The starting design is a 118-residue nanobody modelled against a LexA family transcriptional regulator from Paracoccaceae. The structures and effects described here are computed predictions, plausible but untested by experiment.

Target sequence: MKIDIKSALEKRNMSQQQLADAIDVGKGYLSEIVNGKKKPSFDVLVRILEALDADISEIATTRPPIAVPGYAGAGDEVSLVDDYTKGNGMYKIQCPPQISPKGIVAVEIRGDSMEPAYSSGDIVLFSRDTHDGVPTEAIGRKVIAETSDGMIWLKYMKEGTEAGTFSLLSLNPTGRNLHNVHLKWAAPVRFHIPKDLVNKQ

Starting nanobody: QVQLVESGGGLVQAGGSLRLSCAASGSTSSIYRMGWYRQAPGKQRDFLAVIISSGGTNYADSVKGRFTISRDNAKNTAYLQMNSLKVEDTAVYYCAADDGNRRFHWYWGQGTQVTVSS

A model of the two together, with the target as the first chain:
Amino acid sequence: MKIDIKSALEKRNMSQQQLADAIDVGKGYLSEIVNGKKKPSFDVLVRILEALDADISEIATTRPPIAVPGYAGAGDEVSLVDDYTKGNGMYKIQCPPQISPKGIVAVEIRGDSMEPAYSSGDIVLFSRDTHDGVPTEAIGRKVIAETSDGMIWLKYMKEGTEAGTFSLLSLNPTGRNLHNVHLKWAAPVRFHIPKDLVNKQ
Amino acid sequence: QVQLVESGGGLVQAGGSLRLSCAASGSTSSIYRMGWYRQAPGKQRDFLAVIISSGGTNYADSVKGRFTISRDNAKNTAYLQMNSLKVEDTAVYYCAADDGNRRFHWYWGQGTQVTVSS
Repeated sequence: MKIDIKSALEKRNMSQQQLADAIDVGKGYLSEIVNGKKKPSFDVLVRILEALDADISEIATTRPPIAVPGYAGAGDEVSLVDDYTKGNGMYKIQCPPQISPKGIVAVEIRGDSMEPAYSSGDIVLFSRDTHDGVPTEAIGRKVIAETSDGMIWLKYMKEGTEAGTFSLLSLNPTGRNLHNVHLKWAAPVRFHIPKDLVNKQ
Repeated sequence: QVQLVESGGGLVQAGGSLRLSCAASGSTSSIYRMGWYRQAPGKQRDFLAVIISSGGTNYADSVKGRFTISRDNAKNTAYLQMNSLKVEDTAVYYCAADDGNRRFHWYWGQGTQVTVSS
């Protein structure tokens, strides 16, 4: 659980010094709490809430779960099966602590068409970033990418042999490759969660 | 939000044709991609065809040459012309659409039944 005191102070037009005085602590100690360098004792937390006239739910933050709106199956095509705009997906999972849940898309792997790279039930995470283009850091990586015909793929990406093109290679060695295609966008896979480590919420 | 309504399903003999329509309503100004999927009982939902706002298309291998996707951007309507229908084409057919500005914000229709008899 992460504590966000800064927003509560801003809403009340209150300085850290004013809060420190109200709860009878040193400004340096409070500054460390506000900046996440120290956790307050329970007693100090209660005094903070009382001085701000705030509920714990206003300043305590929890990591929201991430929705799994779709899957990758036969042919490495990415398919959506639910309306992601409602935030529900097929189900929700705990977001890994290393990954900010904001702007993350999760896709479930179904079937064995991506063996040995991914197994059925695994989850891959990537950024939803809506900017067009192919970032340099995506070259040579596993990516989610949209080809100019509107298909979305989960593939290994390399530069193509013609300027401005890319090759999308199957994660399964016997699968279909796409050579010298134009991409609207590509996003590298940022995280892979094996099935047995997935925490469904 | 966008609502999708499929029409044109029904019973047809093998070798026959059907044309499916998918009309989008609501906040439709940003629809980028429209597509068709199908699901037979006990099977996974299968991709069939996709069309983007510029007219680019792609098809699943299983229907290439038999099915044609098209769209009328002014009406926000996509069409699937299905020719040389086979018994194995029997399924519920679903329309899907998304907003090109927000990746993976897909909308689905309720589906329309297509039954191909021998």

Residues are numbered sequentially along each chain, not by an antibody scheme. In CDR3, the binder's Phe104 sits against a hydrophobic patch formed by the target's strand residues Leu80, Val105, Phe126, Ile152 and Trp185, while binder Arg103 hydrogen-bonds along the target's 128–131 loop. In CDR1, Tyr32 and Arg33 both engage target Glu146. CDR2 lies against target Asp149 and Met151, and framework residues extend the interface. This design is the first reference, and each variant is built on and compared with the reference of the moment.

## Variant 1

Arg33→Trp + Gly100→Asn + Arg103→His gives a far poorer predicted binder, with no reliable pose. Tryptophan cannot reproduce Arg33's salt bridge to target Glu146, and histidine probably lacks Arg103's reach along the target loop. The substitutions' separate effects are unknown.

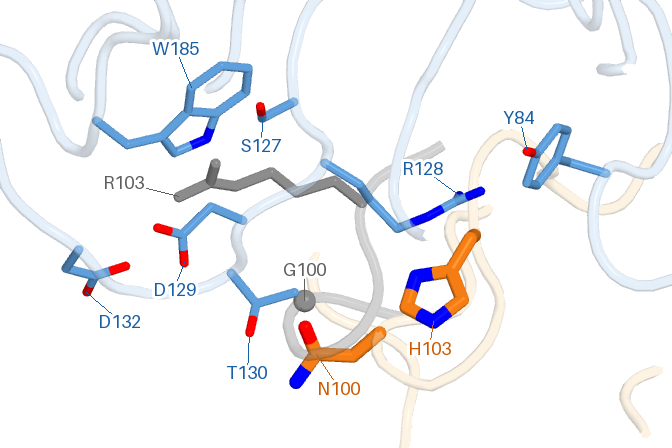
Arg103→His and Gly100→Asn laid onto the reference pose near target Arg128, Asp129 and Trp185, with old side chains gray, new ones orange and target residues blue. In every panel, a dashed line is a polar contact in that particular model; the discussion ignores those that don't recur across predictions.

## Variant 2

With Tyr32→Gln + Asn101→Lys + Phe104→Val, the nanobody is predicted to bind far more weakly, and its placement is uncertain. Two interface rings disappear together: Tyr32 from target Glu146 and Lys184, and Phe104 from the hydrophobic patch. Either loss could matter, whereas Asn101 only grazes the target.

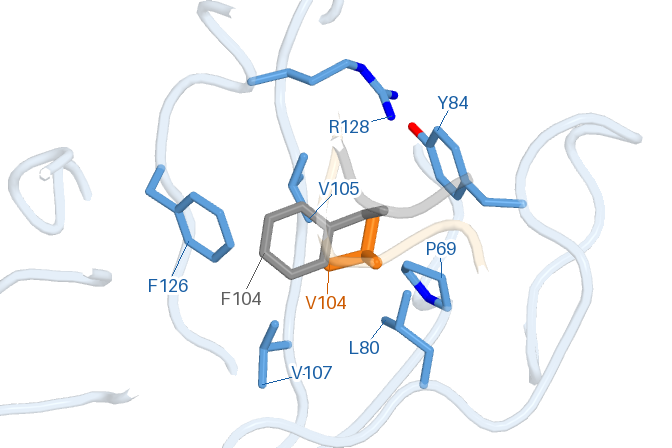
Phe104→Val laid onto the reference pose, with target Leu80, Val105 and Phe126.

## Variant 3

Ile52→Thr + Asp99→Lys + Phe104→Leu is also a much poorer predicted binder and finds no convincing pose. The variant shrinks the side chains resting on target Asp149 and the hydrophobic patch, and reverses a CDR3 charge that has no steady target partner. No single cause can be assigned.

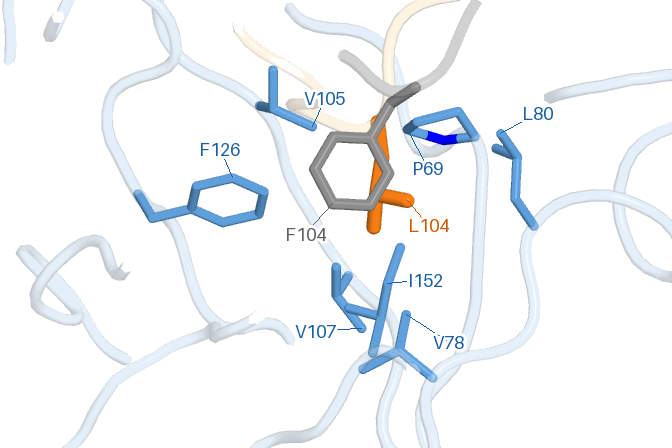
Phe104→Leu beside target Leu80, Val105, Phe126 and Ile152.

## Variant 4

Tyr32→Phe alone is predicted to bind far more weakly, leaving no trustworthy pose. The ring remains and only the hydroxyl goes. Since Tyr32 hydrogen-bonds to target Glu146, the likely lesson is that this carboxylate needs a polar partner, which a bare ring cannot supply.

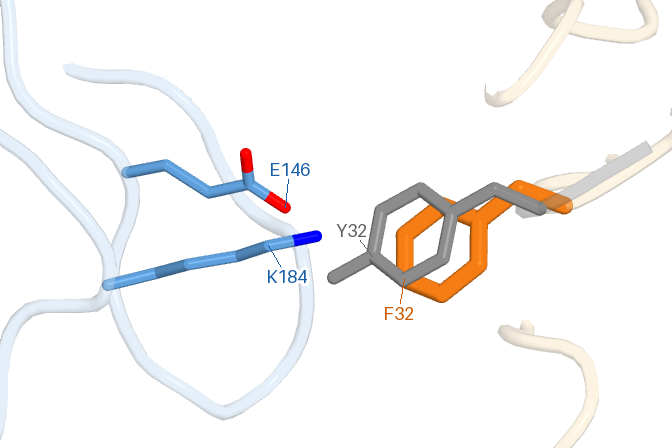
Tyr32→Phe beside target Glu146 and Lys184.

## Variant 5

Thr57→Ser yields a better predicted binder and becomes the reference. Both side chains merely brush target Asp149 from CDR2, so the contacts do not explain the gain from removing a methyl group.

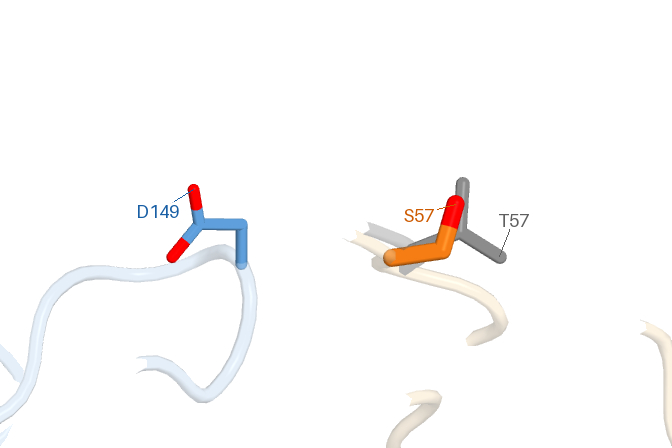
Thr57→Ser near target Asp149.

## Variant 6

Ile52→Thr + Ser57→Thr + Asn101→Arg is predicted to bind much more weakly. Thr52 gains a hydrogen bond to the backbone of target Asp149, but the binder's framework loses Gln44's packing on target Arg110 and Arg45's backbone bond to target Tyr71. The variant also reverses the helpful change at 57, and Arg101 finds no steady partner. New contacts evidently do not guarantee a better interface.

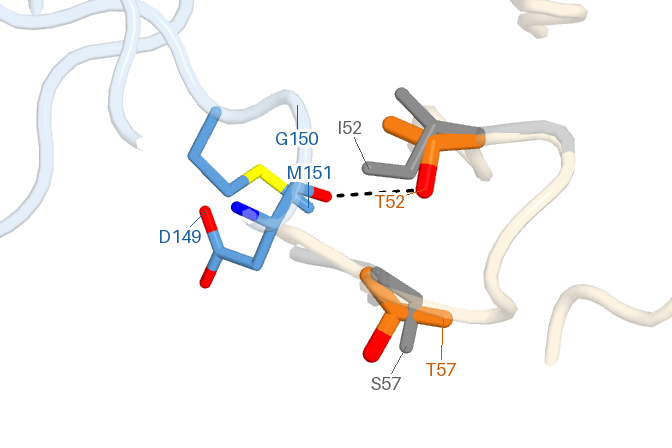
Ile52→Thr and Ser57→Thr near target Asp149, Gly150 and Met151, with the old binder laid onto the new pose.

## Variant 7

Gly100→Arg makes a far poorer predicted binder that the model cannot place with confidence. Gly100 has no lasting target contact, so no lost interaction explains this. CDR3 may need glycine's backbone freedom to present the residues that follow.

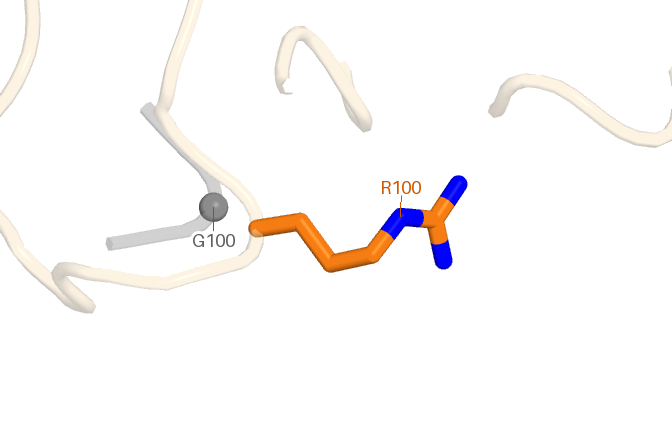
Gly100→Arg, with no target residue close enough to be drawn.

## Variant 8

Ser30→Gly + Arg103→Pro + Trp106→Asp leaves predicted binding about unchanged, and the reference stands. The pose shifts. Pro103 gives up arginine's hydrogen bonds and packs against target Phe126, Arg128 and Trp185, while binder Phe104 leaves Phe126 and Trp185. Asp106 forms a backbone hydrogen bond with target Thr85, and position 30 stays clear of the target. Gains and losses seem to cancel.

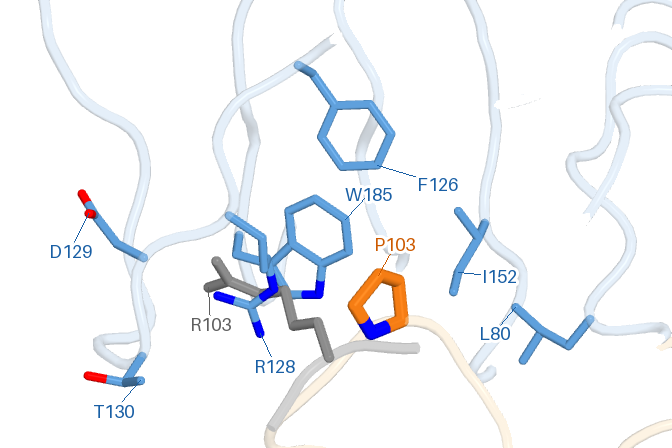
Arg103→Pro among target Phe126, Arg128 and Trp185.

## Variant 9

Ile52→Gln + Ser57→Tyr + Trp106→Tyr is predicted to bind far more weakly, with no dependable pose. All three original residues touch the target only lightly. Longer side chains in CDR2 might crowd the target around Asp149, but the contacts leave the cause open.

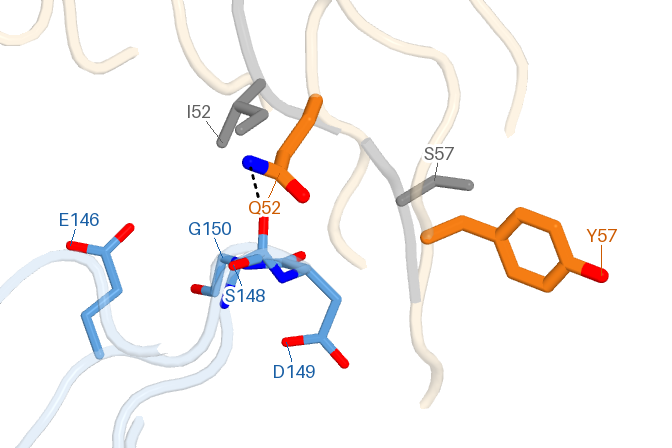
Ile52→Gln and Ser57→Tyr near target Ser148, Asp149 and Gly150.

## Variant 10

A far poorer predicted binder results from Arg103→Asp + Phe104→Tyr + His105→Leu, and no clear pose emerges. Aspartate brings negative charge toward a target loop containing Asp129 and Asp132, and tyrosine brings a hydroxyl to the hydrophobic patch. Both are plausible penalties, though neither is isolated.

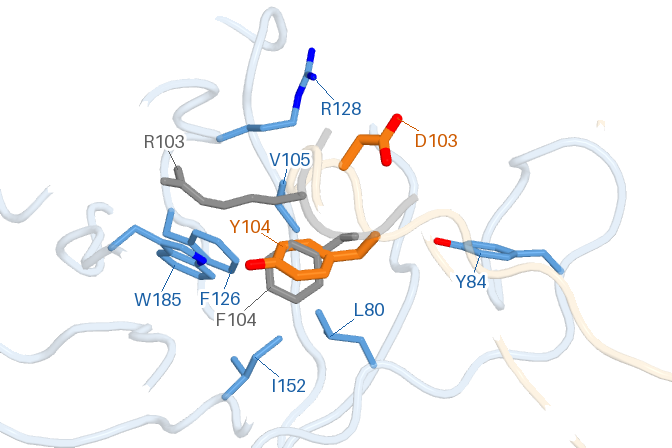
Phe104→Tyr and Arg103→Asp with target Leu80, Phe126, Arg128 and Trp185.

## Variant 11

On its own, Phe104→Leu is predicted to bind more weakly. Leucine keeps the contacts with target Leu80, Val105 and Phe126 but loses Trp185. The patch appears to accept an aliphatic side chain while being better covered by a broad aromatic ring.

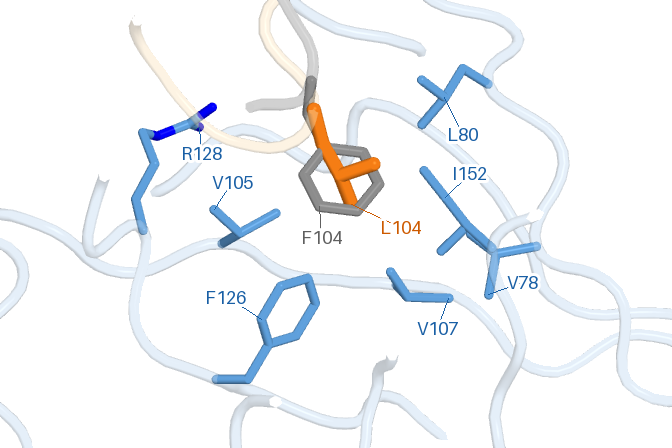
Phe104→Leu against target Leu80, Val105 and Phe126.

## Variant 12

Gly56→Asn + Asn58→Gly + Phe104→Leu is a better predicted binder, and all three substitutions enter the reference. CDR2 trades Asn58's hydrogen bond and packing at target Asp149 for a bond from Asn56 to the backbone of target Ser148. Leu104 rests on target Leu80, Phe126 and Ile152. Because leucine alone was unfavorable, the gain probably comes from the CDR2 pair, whose shares cannot be separated.

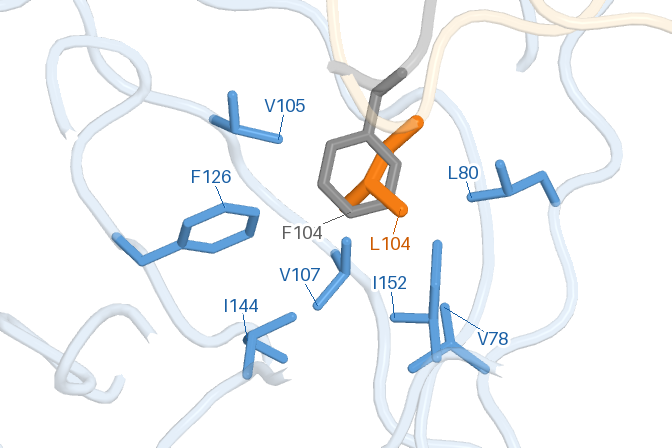
Phe104→Leu with target Leu80, Phe126 and Ile152.

## Variant 13

Asp98→Asn + Gly100→Arg + Arg102→Tyr is predicted to bind much more weakly, and the pose is unresolved. Removing binder Arg102 from beside target Arg128 should ease a repulsion between like charges. However, the variant also carries Gly100→Arg, which was highly unfavorable alone and may mask any benefit.

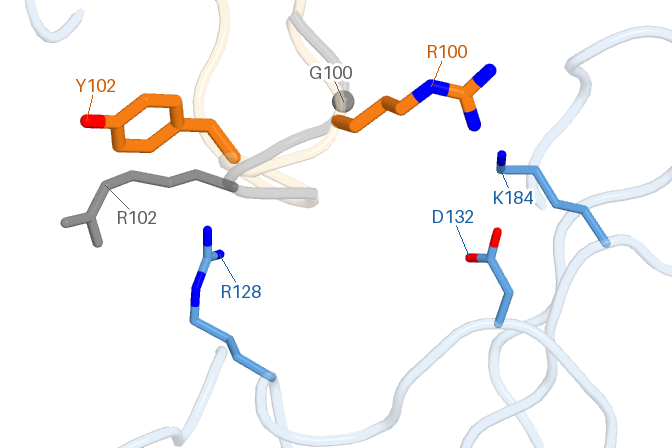
Arg102→Tyr and Gly100→Arg laid onto the reference pose, near target Arg128, Asp132 and Lys184.

## Variant 14

Arg33→Leu + Gly58→Asp + Leu104→Thr produces a far poorer predicted binder without a credible pose. Each substitution is chemically suspect: leucine cannot pair with target Glu146, aspartate adds negative charge near target Asp149, and threonine is small and polar for the hydrophobic patch.

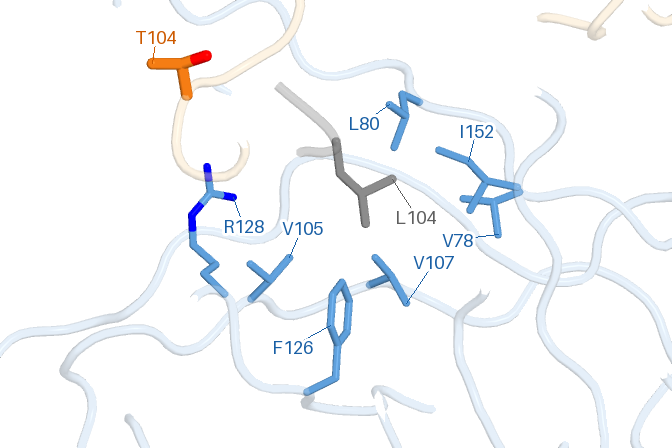
Leu104→Thr laid onto the reference pose, with target Leu80, Phe126 and Ile152.

## Variant 15

Val50→Trp + Ser57→Asn + Leu104→Val is predicted to bind far more weakly and cannot be positioned reliably. Binder Val50 already lies against target Met151, so tryptophan may be too bulky there, while valine at 104 probably covers too little of the patch.

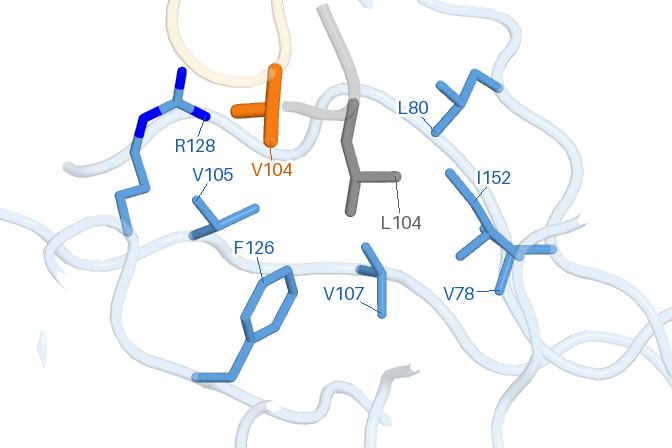
Leu104→Val laid onto the reference pose, with target Leu80, Val105 and Phe126.

## Variant 16

Val50→Ser + Arg103→Lys + Leu104→Ile is a much poorer predicted binder. Ser50 only skims target Met151. Lys103 stays on target Trp185 but loses arginine's hydrogen bonds to the loop and its salt bridge with target Asp132, suggesting that positive charge alone does not replace a guanidinium group. Ile104 leaves target Phe126 and Ile152 for Pro69, Val105 and Arg128. Any of these changes could contribute.

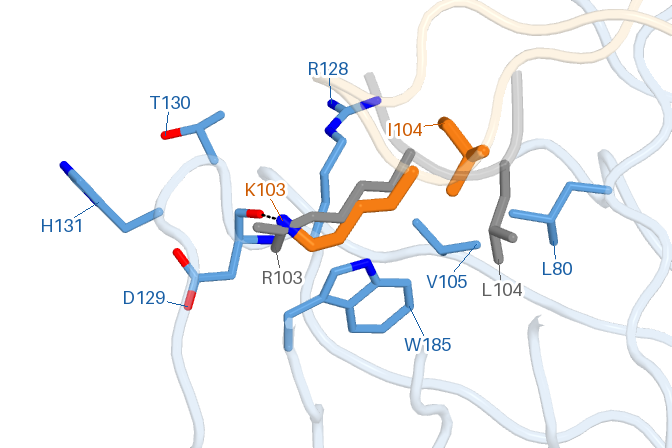
Arg103→Lys and Leu104→Ile with target Leu80, Arg128, Thr130 and Trp185.

## Variant 17

Ile52→Val + Leu104→Phe + His105→Phe is predicted to bind more tightly and becomes the reference. The restored Phe104 spans the patch again, including target Trp185. Where His105 made glancing contacts, binder Phe105 packs on target Tyr84, Thr85 and Arg128, and Val52 remains peripheral. Fuller aromatic packing is a likely explanation, although only position 104 has support from a single substitution.

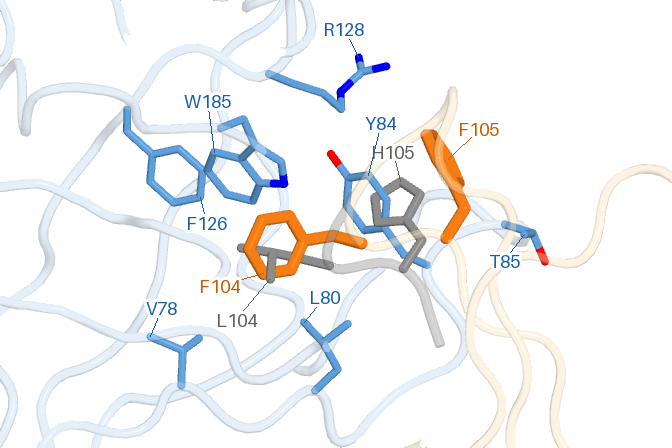
Leu104→Phe and His105→Phe with target Leu80, Tyr84, Phe126, Arg128 and Trp185.

## Variant 18

Tyr32→Phe + Tyr59→Phe + Tyr107→Phe gives a far poorer predicted binder with no settled pose. Binder Tyr59 and Tyr107 have little or no target contact. Losing Tyr32's hydrogen bond to target Glu146 could account for the result, as it appeared to in variant 4.

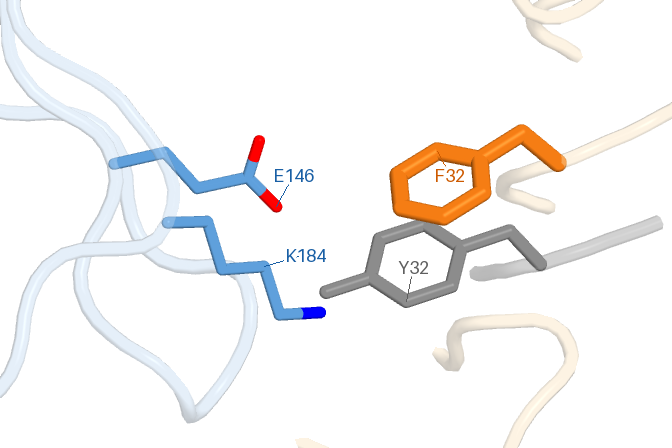
Tyr32→Phe next to target Glu146 and Lys184.

## The resulting design

Variant 17 is the best overall, a far better predicted binder than the start, with a confidently modelled interface. It carries Ile52→Val + Gly56→Asn + Thr57→Ser + Asn58→Gly + His105→Phe.

Final nanobody: QVQLVESGGGLVQAGGSLRLSCAASGSTSSIYRMGWYRQAPGKQRDFLAVIVSSGNSGYADSVKGRFTISRDNAKNTAYLQMNSLKVEDTAVYYCAADDGNRRFFWYWGQGTQVTVSS

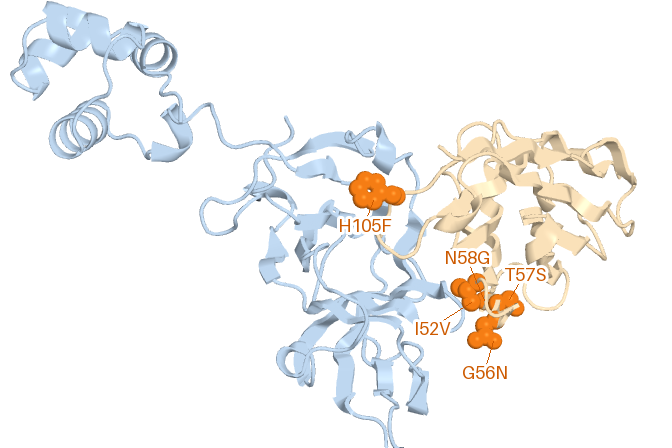
The final complex, with the target pale blue, the binder pale orange and side chains that differ from the start shown as orange spheres.

## What the target asks of a binder

The predictions favor phenylalanine at binder position 104, covering the target's Leu80, Val105, Phe126, Ile152 and Trp185. Leucine serves at a cost, and valine, isoleucine, threonine and tyrosine appear only in much poorer combinations. A second phenylalanine at 105 appears to suit the surface around target Tyr84 and Thr85.

Target Glu146 favors polar partners, above all the hydroxyl of binder Tyr32, alongside the salt bridge from Arg33. At binder 103, arginine suits the target loop and its Asp132, although a proline-containing variant holds level in a shifted pose.

In CDR2, the predictions favor modest side chains near target residues 148–151: valine at 50 and 52, serine at 57, and asparagine at 56 paired with glycine at 58. Binder Gln44, Arg45 and Asp61 add framework contacts with target Arg110, Tyr71 and Arg176.

The clearest things to avoid are removing the binder's Tyr32 hydroxyl, shrinking Phe104 and replacing Gly100 with arginine, even though that glycine makes no steady contact with the target.